The binder covers a patch of its target, a STAS/SEC14 domain-containing protein from Hymenobacteraceae, where a helix bearing hydrophobic and acidic side chains leads through a short loop into a strand. The binder is an antibody Fv, numbered sequentially along each chain rather than by an antibody scheme. All structures and binding effects here are computed, not measured.

Target sequence: MSIIAQNLFYQMQVERERNLIIIEAKGCWNSPEEIPFYLLHLKESLSLVQPGFSVLFDLRQLEEFSHAVRFYRVEAQKLMLSAGICQLVEVHDLSKTMSLLSMAIAEETGIPLNIFDCLQDARAWLSELRQR

Starting design: VH: EVQLVQSGAEVKKPGESLKISCKGSGYTFTNNQIGWVRQMPGKGLEWMGIIYRNIGFTRYSPSFQGQVTISADKSISTAYLQWSSLKASDTAMYYCARRERNAALGKEEDYWGQGTLVTVSS VL: QSVLTQPPSVSGAPGQRVTISCTGSSSNIGASARVHWYQQLPGTAPKLLIYGNNNRPSGVPDRFSGSKSGTSASLAITGLQSEDEADYYCQSFDSSLIVYVFGGGTKLTVL

Predicted structure:
């Protein structure tokens, strides 16, 4: 396991043995200036995985995000697709996470998206996917 | 392989309730989503809504919001479409469907149920 | 009225090329939404013909192709065959309504 970044807005890490990137979002993502290195850290993470990797994006601790940050999620998904992602898995707190925004972004990029409401179910599903 | 099998045709009267089903078999690990599509006699396709079966999250087209209920039972891999009080204008073919990305082929594919004909007449 | 507008019918002779248009708006096709095409043979469920503007699922021959420009998309069928006689629907995501929308459908007749 390699920790790529850890700050007030996210933690990003790579589990190379599982071919998995894990991103935990937190705080409020209201402007690009709050997360200036997000795409750079994603590119570093992508250099550590092989085509067929998955991304686990845990949004449960994300309190807010704005339209200004939407562009970065679209660009992140384009980078993931270009690197040969298998699945984007998101974990939402359905009482506060804008799941409709995640659906819209994924339809725009074409990324295969699955949504869960707990981390345990998301990790179990990814483990089953790997055993194919 | 992956199949979506829908419940059989229904003949109902206005005001009656109805719940039709869509059961998945031959499962893939890549998609929790089931969409519902209406096709009225001699008309085109209308997207009604979608459910993420694992968590019960739903989104309806505005014209169907409040008109039907989409639900699921994760334990038997089944999605449902339900009316509390049918109208004659609900007479239509109803399809469930999902699209999958096939990682081995690098392509998208779709799966549709065979359809459920619902006839509502007095 | 469909959110996506298609001609109600098109026709062509065997071997010819036909196109089917799909006109949307700035909130769907014009907002970078991907366009999908479905074929529905008489008495059958629809099937995916083109996804993501111009990609073919497994088993769809290369004489079917899609394109997108501005707020419009087009399905092209070359080398027209009698079995292509069907209804064709475009589909896109509408970012204003936050739902999928279908076109009204186009009946293709092979003469």
């Amino acid at each position: 396991m390699s920790i790529i970044a850890q700050n007030l807005f996210y933690q990003m890490q790579v589990e190379r043995e599982r071919n998995l990137i894990i991103i935990e979002a937190k705080g409020c993502w209201n402007s690009p200036e709050e997360i200036p290195f997000y795409l750079l850290h994603l590119k570093e993470s992508l250099s550590l995985v092989q085509p067929g990797f998955s991304v686990l994006f845990d949004l449960r601790q994300l309190e807010e995000f704005s339209h200004a940050v939407r562009f970065y999620r679209v660009e992140a998904q384009k980078l993931m697709l270009s690197a040969g992602i298998c699945q984007l898995v998101e974990v939402h707190d359905l009482s506060k996470t804008m799941s409709l925004l995640s659906m819209a972004i994924a339809e725009e990029t074409g990324i295969p998206l699955n949504i869960f409401d707990c981390l345990q179910d998301a990790r179990a599903w990814l483990s089953e996917l790997r055993q194919r | 392989e992956v199949q979506l099998v829908q419940s059989g045709a229904e003949v109902k009267k206005p005001g009656e309730s109805l719940k039709i089903s869509c059961k998945g078999s031959g499962y893939t690990f890549t998609n929790n989503q089931i969409g519902w599509v209406r096709q009225m006699p001699g008309k085109g396709l209308e997207w009604m809504g979608i459910i993420y079966r694992n968590i019960g999250f739903t989104r309806y087209s505005p014209s169907f919001q409040g008109q039907v209920t989409i639900s699921a039972d994760k334990s038997i891999s089944t999605a449902y479409l339900q009316w509390s009080s049918l109208k004659a204008s609900d007479t239509a073919m109803y399809y469930c469907a999902r699209r999958e990305r096939n990682a081995a082929l690098g392509k998208e594919e779709d799966y549709w149920g065979q359809g459920t004909l619902v006839t509502v007449s007095s | 009225q469909s959110v996506l507008t298609q001609p109600p019918s098109v026709s062509g002779a065997p071997g010819q090329r036909v196109t089917i248009s799909c006109t949307g708006s700035s909130s769907n096709i014009g907002a970078s939404a991907r366009v999908h095409w479905y074929q529905q043979l008489p008495g059958t469920a629809p099937k995916l013909l083109i996804y993501g503007n111009n990609n073919r699922p497994s088993g769809v021959p290369d004489r079917f192709s899609g394109s997108k420009s501005g707020t419009s998309a087009s399905l092209a069928i070359t080398g027209l065959q009698s079995e292509d006689e069907a209804d064709y629907y475009c589909q896109s995501f509408d970012s204003s309504l936050i739902v999928y929308v279908f076109g009204g459908g186009t009946k293709l007749t092979v003469l």

At the start, heavy-chain Thr30 and Asn32 hydrogen-bond through their backbones to Asn114 on the target strand, while CDR-H2 lies against target Leu100, Met103 and Ile115. Light-chain Arg34, His36, Phe93 and Tyr100 surround Glu107 on the target helix. Each candidate is made from the baseline, the best design so far.

## Candidate 1

Against the baseline, heavy-chain T30L/N54L with light-chain R34Y/Y100H likely loses heavily on binding. The model cannot place this variant reliably, so its contacts are unknown. Light-chain Arg34 forms a salt bridge with target Glu107 in the baseline, and Tyr100 hydrogen-bonds to it. Replacing both may be costly, though the heavy-chain mutations could also contribute.

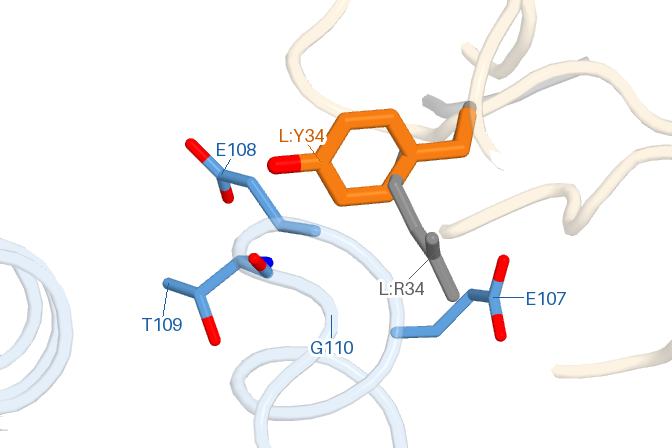
Light-chain R34Y is laid onto the baseline pose near target Glu107 to Gly110, with the old side chain gray, the new one orange and target residues blue. Dashes in these pictures mark polar contacts in a single prediction; the text follows the consensus of the predictions, so the two can differ.

## Candidate 2

When it comes to heavy-chain N54V with light-chain S32K, predicted binding gets much worse. In the baseline, heavy-chain Asn54 grazes target Phe116 and light-chain Ser32 rests against target Glu108. Lysine beside a glutamate looks attractive, but no dependable complex emerges, and the old contacts do not explain the loss.

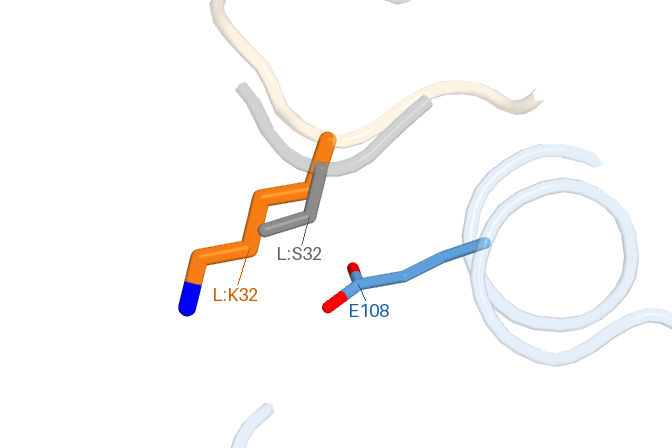
Light-chain S32K is shown beside target Glu108.

## Candidate 3

Following heavy-chain F57M with light-chain S95N, the target is expected to be bound far better than by the baseline. In CDR-H2, Phe57 lies against target Ser99, Leu100 and Met103, whereas the more flexible methionine retains only Ser99. In CDR-L3, Asn95 brushes target Arg70 and Ala104, where serine has no stable contact. These modest changes do not account for so large a gain. Both mutations enter the baseline.

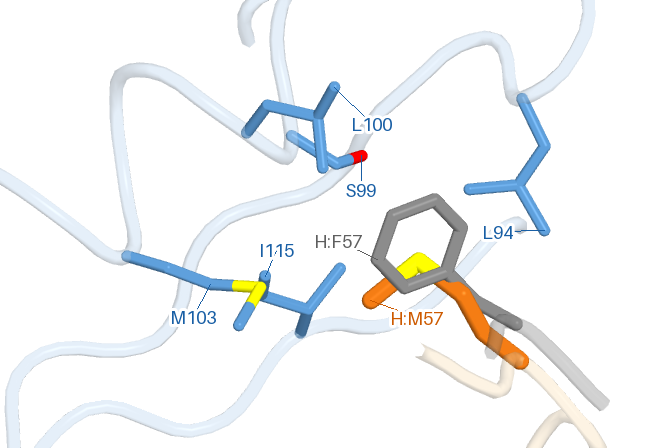
Heavy-chain F57M is shown with target Ser99, Leu100 and Met103.

## Candidate 4

Grafting heavy-chain I55M/R101Y and light-chain R34D/F93R onto the baseline greatly loosens its modelled grip. No reliable pose results. In the baseline, heavy-chain Ile55 sits against the target strand, and the other three residues all engage target Glu107, heavy-chain Arg101 through a salt bridge. Removing two arginines and adding aspartate near this acidic patch may outweigh the arginine gained.

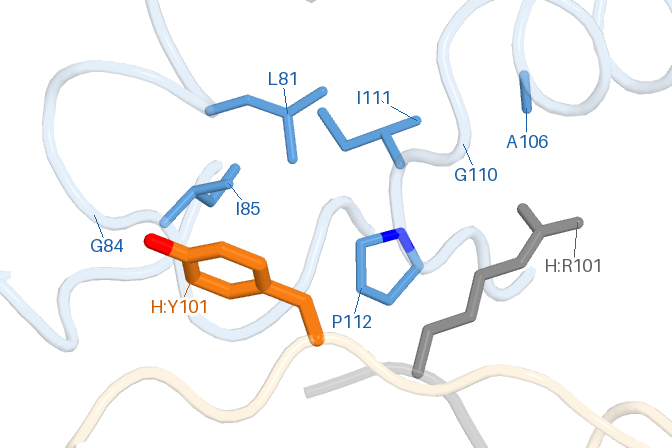
Heavy-chain R101Y is shown with target Leu81, Gly110, Ile111 and Pro112.

## Candidate 5

Per the model, heavy-chain A104G with light-chain S32D/R34G/I98V probably lowers affinity sharply. Light-chain Asp32 puts a negative charge next to target Glu108, and Gly34 gives up arginine's hydrogen bond to the target Glu107 backbone. The other two positions keep their contacts, so repulsion and lost contact in CDR-L1 are plausible causes. Heavy-chain Asn32 also loses a hydrogen bond to target Asn114.

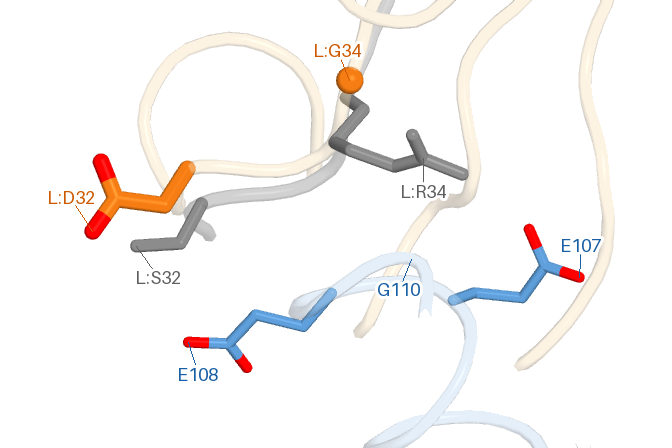
Light-chain S32D/R34G is shown with target Glu107, Glu108 and Gly110.

## Candidate 6

The light-chain A31P/Y100R variant may well bind more tightly than the baseline, the model predicts. In CDR-L3, Arg100 replaces tyrosine's hydrogen bond to target Glu107 with a salt bridge, while Pro31 in CDR-L1, like alanine, makes no lasting contact. Charge pairing is a reasonable explanation, but it is not isolated, and heavy-chain Gln33 also gains a hydrogen bond to the target Leu113 backbone. Both mutations are carried forward.

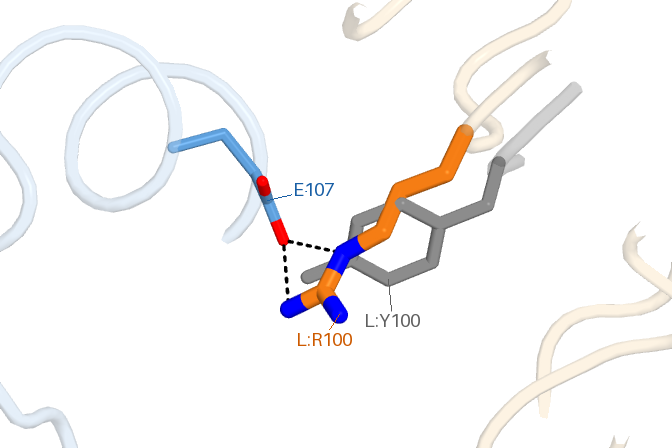
Light-chain Y100R is shown beside target Glu107.

## Candidate 7

Against the baseline, heavy-chain R59V with light-chain S32I/R34Y/R100Y likely loses by a wide margin. The variant has no trustworthy pose. It removes the light-chain Arg100 salt bridge to target Glu107 and the light-chain serine that hydrogen-bonds to target Glu108, which may weaken the hold on these acids. It also shortens heavy-chain Arg59, which lies across target Leu100 and Met103.

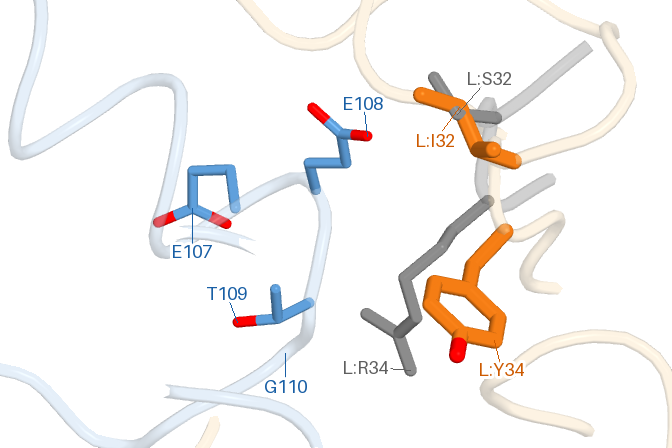
Light-chain S32I/R34Y is shown with target Glu107 to Gly110.

## Candidate 8

With heavy-chain M57L/G106K, predicted binding stays about where it was. Heavy-chain Leu57 only skims target Ser99 and Met103, which methionine contacts more fully, and position 106 in CDR-H3 has no steady partner as glycine or lysine. Exchanging similarly sized hydrophobic side chains at position 57 appears tolerable. The baseline is unchanged.

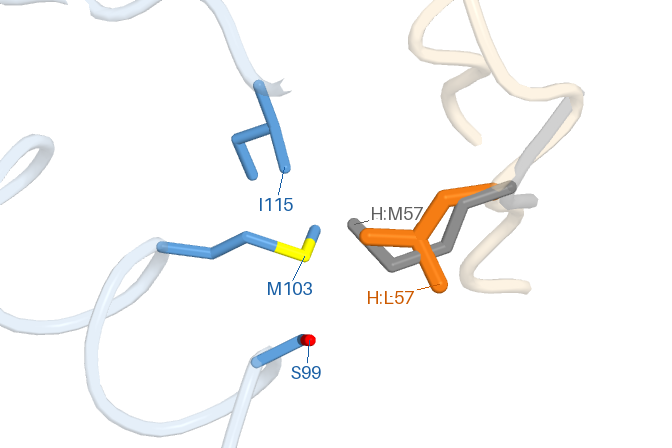
Heavy-chain M57L is shown with target Ser99, Met103 and Ile115.

## Candidate 9

Following heavy-chain N31S/Q33W/Y52N/N54M, the target is predicted to be bound better than by the baseline. In CDR-H1, Trp33 keeps glutamine's hydrogen bond to the target Leu113 backbone and covers target Met103 and Ile115, previously the partners of heavy-chain Tyr52. The smaller Asn52 now hydrogen-bonds to the Ile115 backbone. Heavy-chain Met54 still meets target Phe116, and Ser31 remains peripheral.

Positions 33 and 52 seem to cooperate, one taking over the hydrophobic packing as the other adds a polar link to the strand, though neither is tested alone. All four mutations join the baseline.

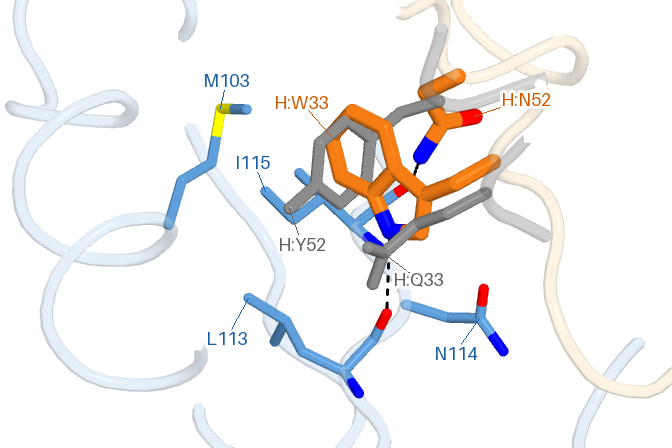
Heavy-chain Q33W/Y52N is shown with target Met103, Leu113, Asn114 and Ile115.

## Candidate 10

Grafting heavy-chain W33R and light-chain N95W onto the baseline loosens its predicted grip. Light-chain Trp95 spreads over target Arg70, Leu101, Ala104, Ile105 and Glu108, well beyond asparagine's reach. Heavy-chain Arg33 keeps the bond to the target Leu113 backbone but loses the packing against Met103 and Ile115. The added surface apparently does not compensate, or carries a cost of its own.

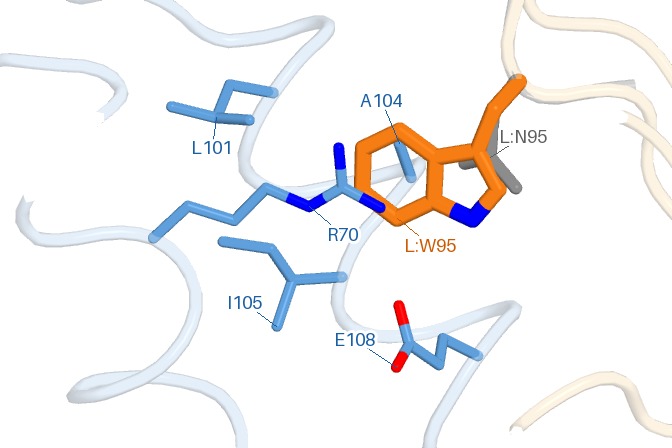
Light-chain N95W is shown with target Arg70, Leu101, Ala104, Ile105 and Glu108.

## Candidate 11

Per the model, heavy-chain I50V with light-chain R34I probably lowers affinity. Heavy-chain position 50 hardly reaches target Met103 either way. Light-chain Ile34 keeps target Glu108 and Thr109 but loses Gly110, and heavy-chain Ile55 slips off target Leu94. Reduced packing and one less positive charge near the glutamates may both matter.

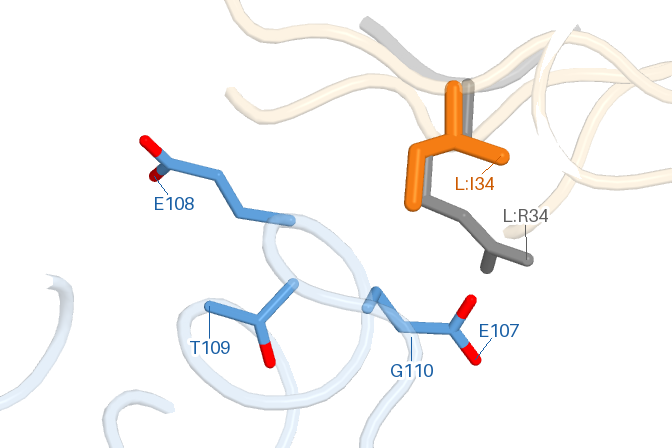
Light-chain R34I is shown with target Glu107 to Gly110.

## Candidate 12

The variant combining heavy-chain N32Y/R59Y and light-chain R34E/F93Y is expected to bind far less tightly than the baseline. With no credible pose, only the old contacts offer clues. Heavy-chain Asn32 bonds to target Asn114 through both backbone and side chain, a fit that bulky tyrosine may disrupt. Light-chain Glu34 would also bring a like charge toward target Glu108.

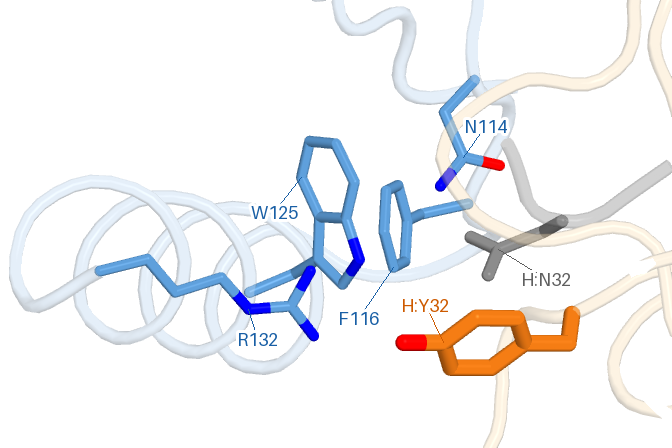
Heavy-chain N32Y is shown with target Asn114, Phe116, Trp125 and Arg132.

## Candidate 13

Against the baseline, light-chain F93L/R100S likely loses on predicted binding. Light-chain Leu93 preserves phenylalanine's contacts with target Ala104 and Glu107, but the short Ser100 loses the salt bridge and makes no stable contact. Heavy-chain Arg101 now pairs with Glu107, which is seemingly not enough to make up the difference.

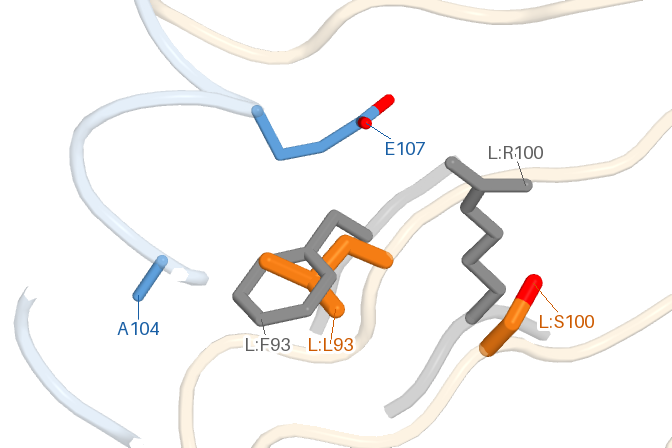
Light-chain F93L/R100S is shown with target Ala104 and Glu107.

## Candidate 14

When it comes to heavy-chain T30M/W33L/I50Y with light-chain F93D, computed binding gets much worse. Heavy-chain Met30 gains target Gln87 and Leu129, and Tyr50 settles against target Met103. However, heavy-chain Leu33 loses tryptophan's contacts with target Leu113 and Ile115, and light-chain Asp93 replaces aromatic packing with a negative charge beside target Glu107. These last two changes probably outweigh the gains.

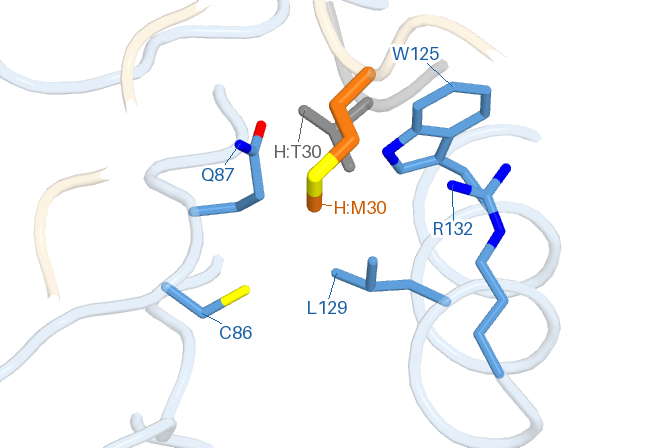
Heavy-chain T30M is shown with target Gln87, Trp125 and Leu129.

## Candidate 15

Following heavy-chain T28Y/T30V/M57L with light-chain R100Y, the target is predicted to be bound about as well as by the baseline. Heavy-chain Tyr28 leans on target Arg132, Val30 adds target Gln87, Trp125 and Leu129, and Leu57 loses target Ile115. Light-chain Tyr100 returns to hydrogen-bonding with target Glu107, while heavy-chain Arg101 supplies the salt bridge. Gains and losses may cancel, and the mutations are not kept.

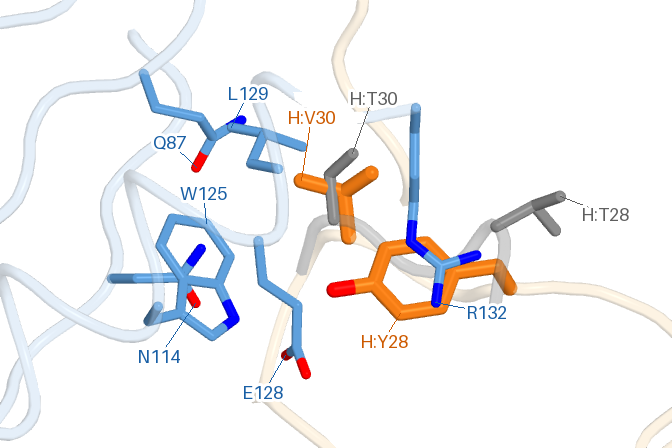
Heavy-chain T28Y/T30V is shown with target Gln87, Trp125, Leu129 and Arg132.

## Candidate 16

Grafting heavy-chain S31T/N52F/M57E/R59T onto the baseline greatly weakens its modelled grip. Heavy-chain Phe52 trades the bond to the target Ile115 backbone for packing on Met103 and Ile115, and Trp33 loses its hold on target Leu113 and Ile115, suggesting that the two aromatic side chains compete for space. Heavy-chain Glu57 hydrogen-bonds to target Ser99 but brings charge to a largely hydrophobic patch. Both threonines keep the earlier contacts and add others.

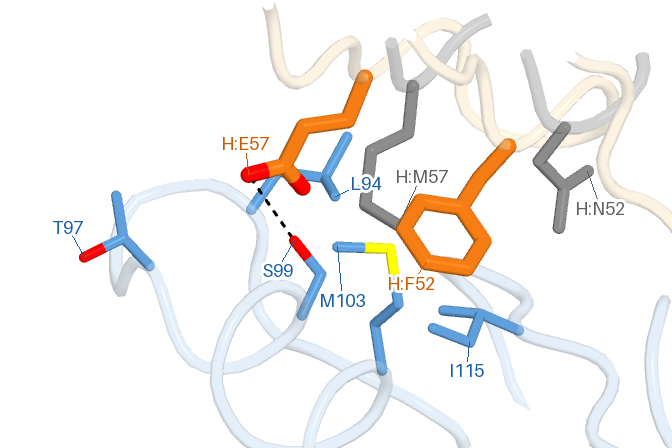
Heavy-chain N52F/M57E is shown with target Ser99, Met103 and Ile115.

## The resulting design

Candidate 9 is the best overall and is predicted to bind far better than the starting design. It carries heavy-chain N31S/Q33W/Y52N/N54M/F57M and light-chain A31P/S95N/Y100R.

Final design: VH: EVQLVQSGAEVKKPGESLKISCKGSGYTFTSNWIGWVRQMPGKGLEWMGIINRMIGMTRYSPSFQGQVTISADKSISTAYLQWSSLKASDTAMYYCARRERNAALGKEEDYWGQGTLVTVSS VL: QSVLTQPPSVSGAPGQRVTISCTGSSSNIGPSARVHWYQQLPGTAPKLLIYGNNNRPSGVPDRFSGSKSGTSASLAITGLQSEDEADYYCQSFDNSLIVRVFGGGTKLTVL

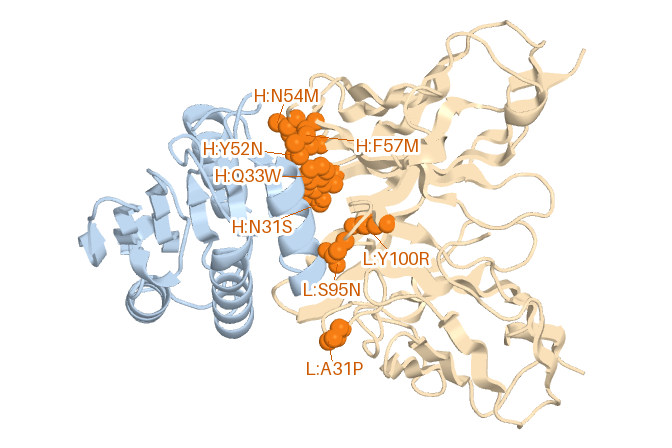
The whole final complex is shown with the target pale blue, the binder pale orange and side chains that differ from the start as orange spheres.

Because every candidate combines mutations, preferences at single positions are inferences. Along the target strand from Leu113 to Ile115, the predictions favor hydrogen bonds from the heavy-chain backbone at position 30 and from Asn32, Trp33 and Asn52. Over target Met103 and Ile115, they favor one large aromatic side chain, heavy-chain Trp33, with a small polar neighbour at 52. Hydrophobic heavy-chain Met54, Ile55 and methionine or leucine at 57 complete this side.

Around target Glu107 and Glu108, the predictions favor hydrogen-bond donors and positive charge: light-chain Ser32, Arg34 and Arg100, with Phe93 packed against the helix and heavy-chain Arg101 by the adjoining loop. Tyrosine can serve at light-chain position 100 in some combinations. The predictions argue against acidic residues at light-chain 32, 34 or 93, against replacing light-chain Arg34 or heavy-chain Trp33, and against adding contact at the rim at the expense of these central interactions.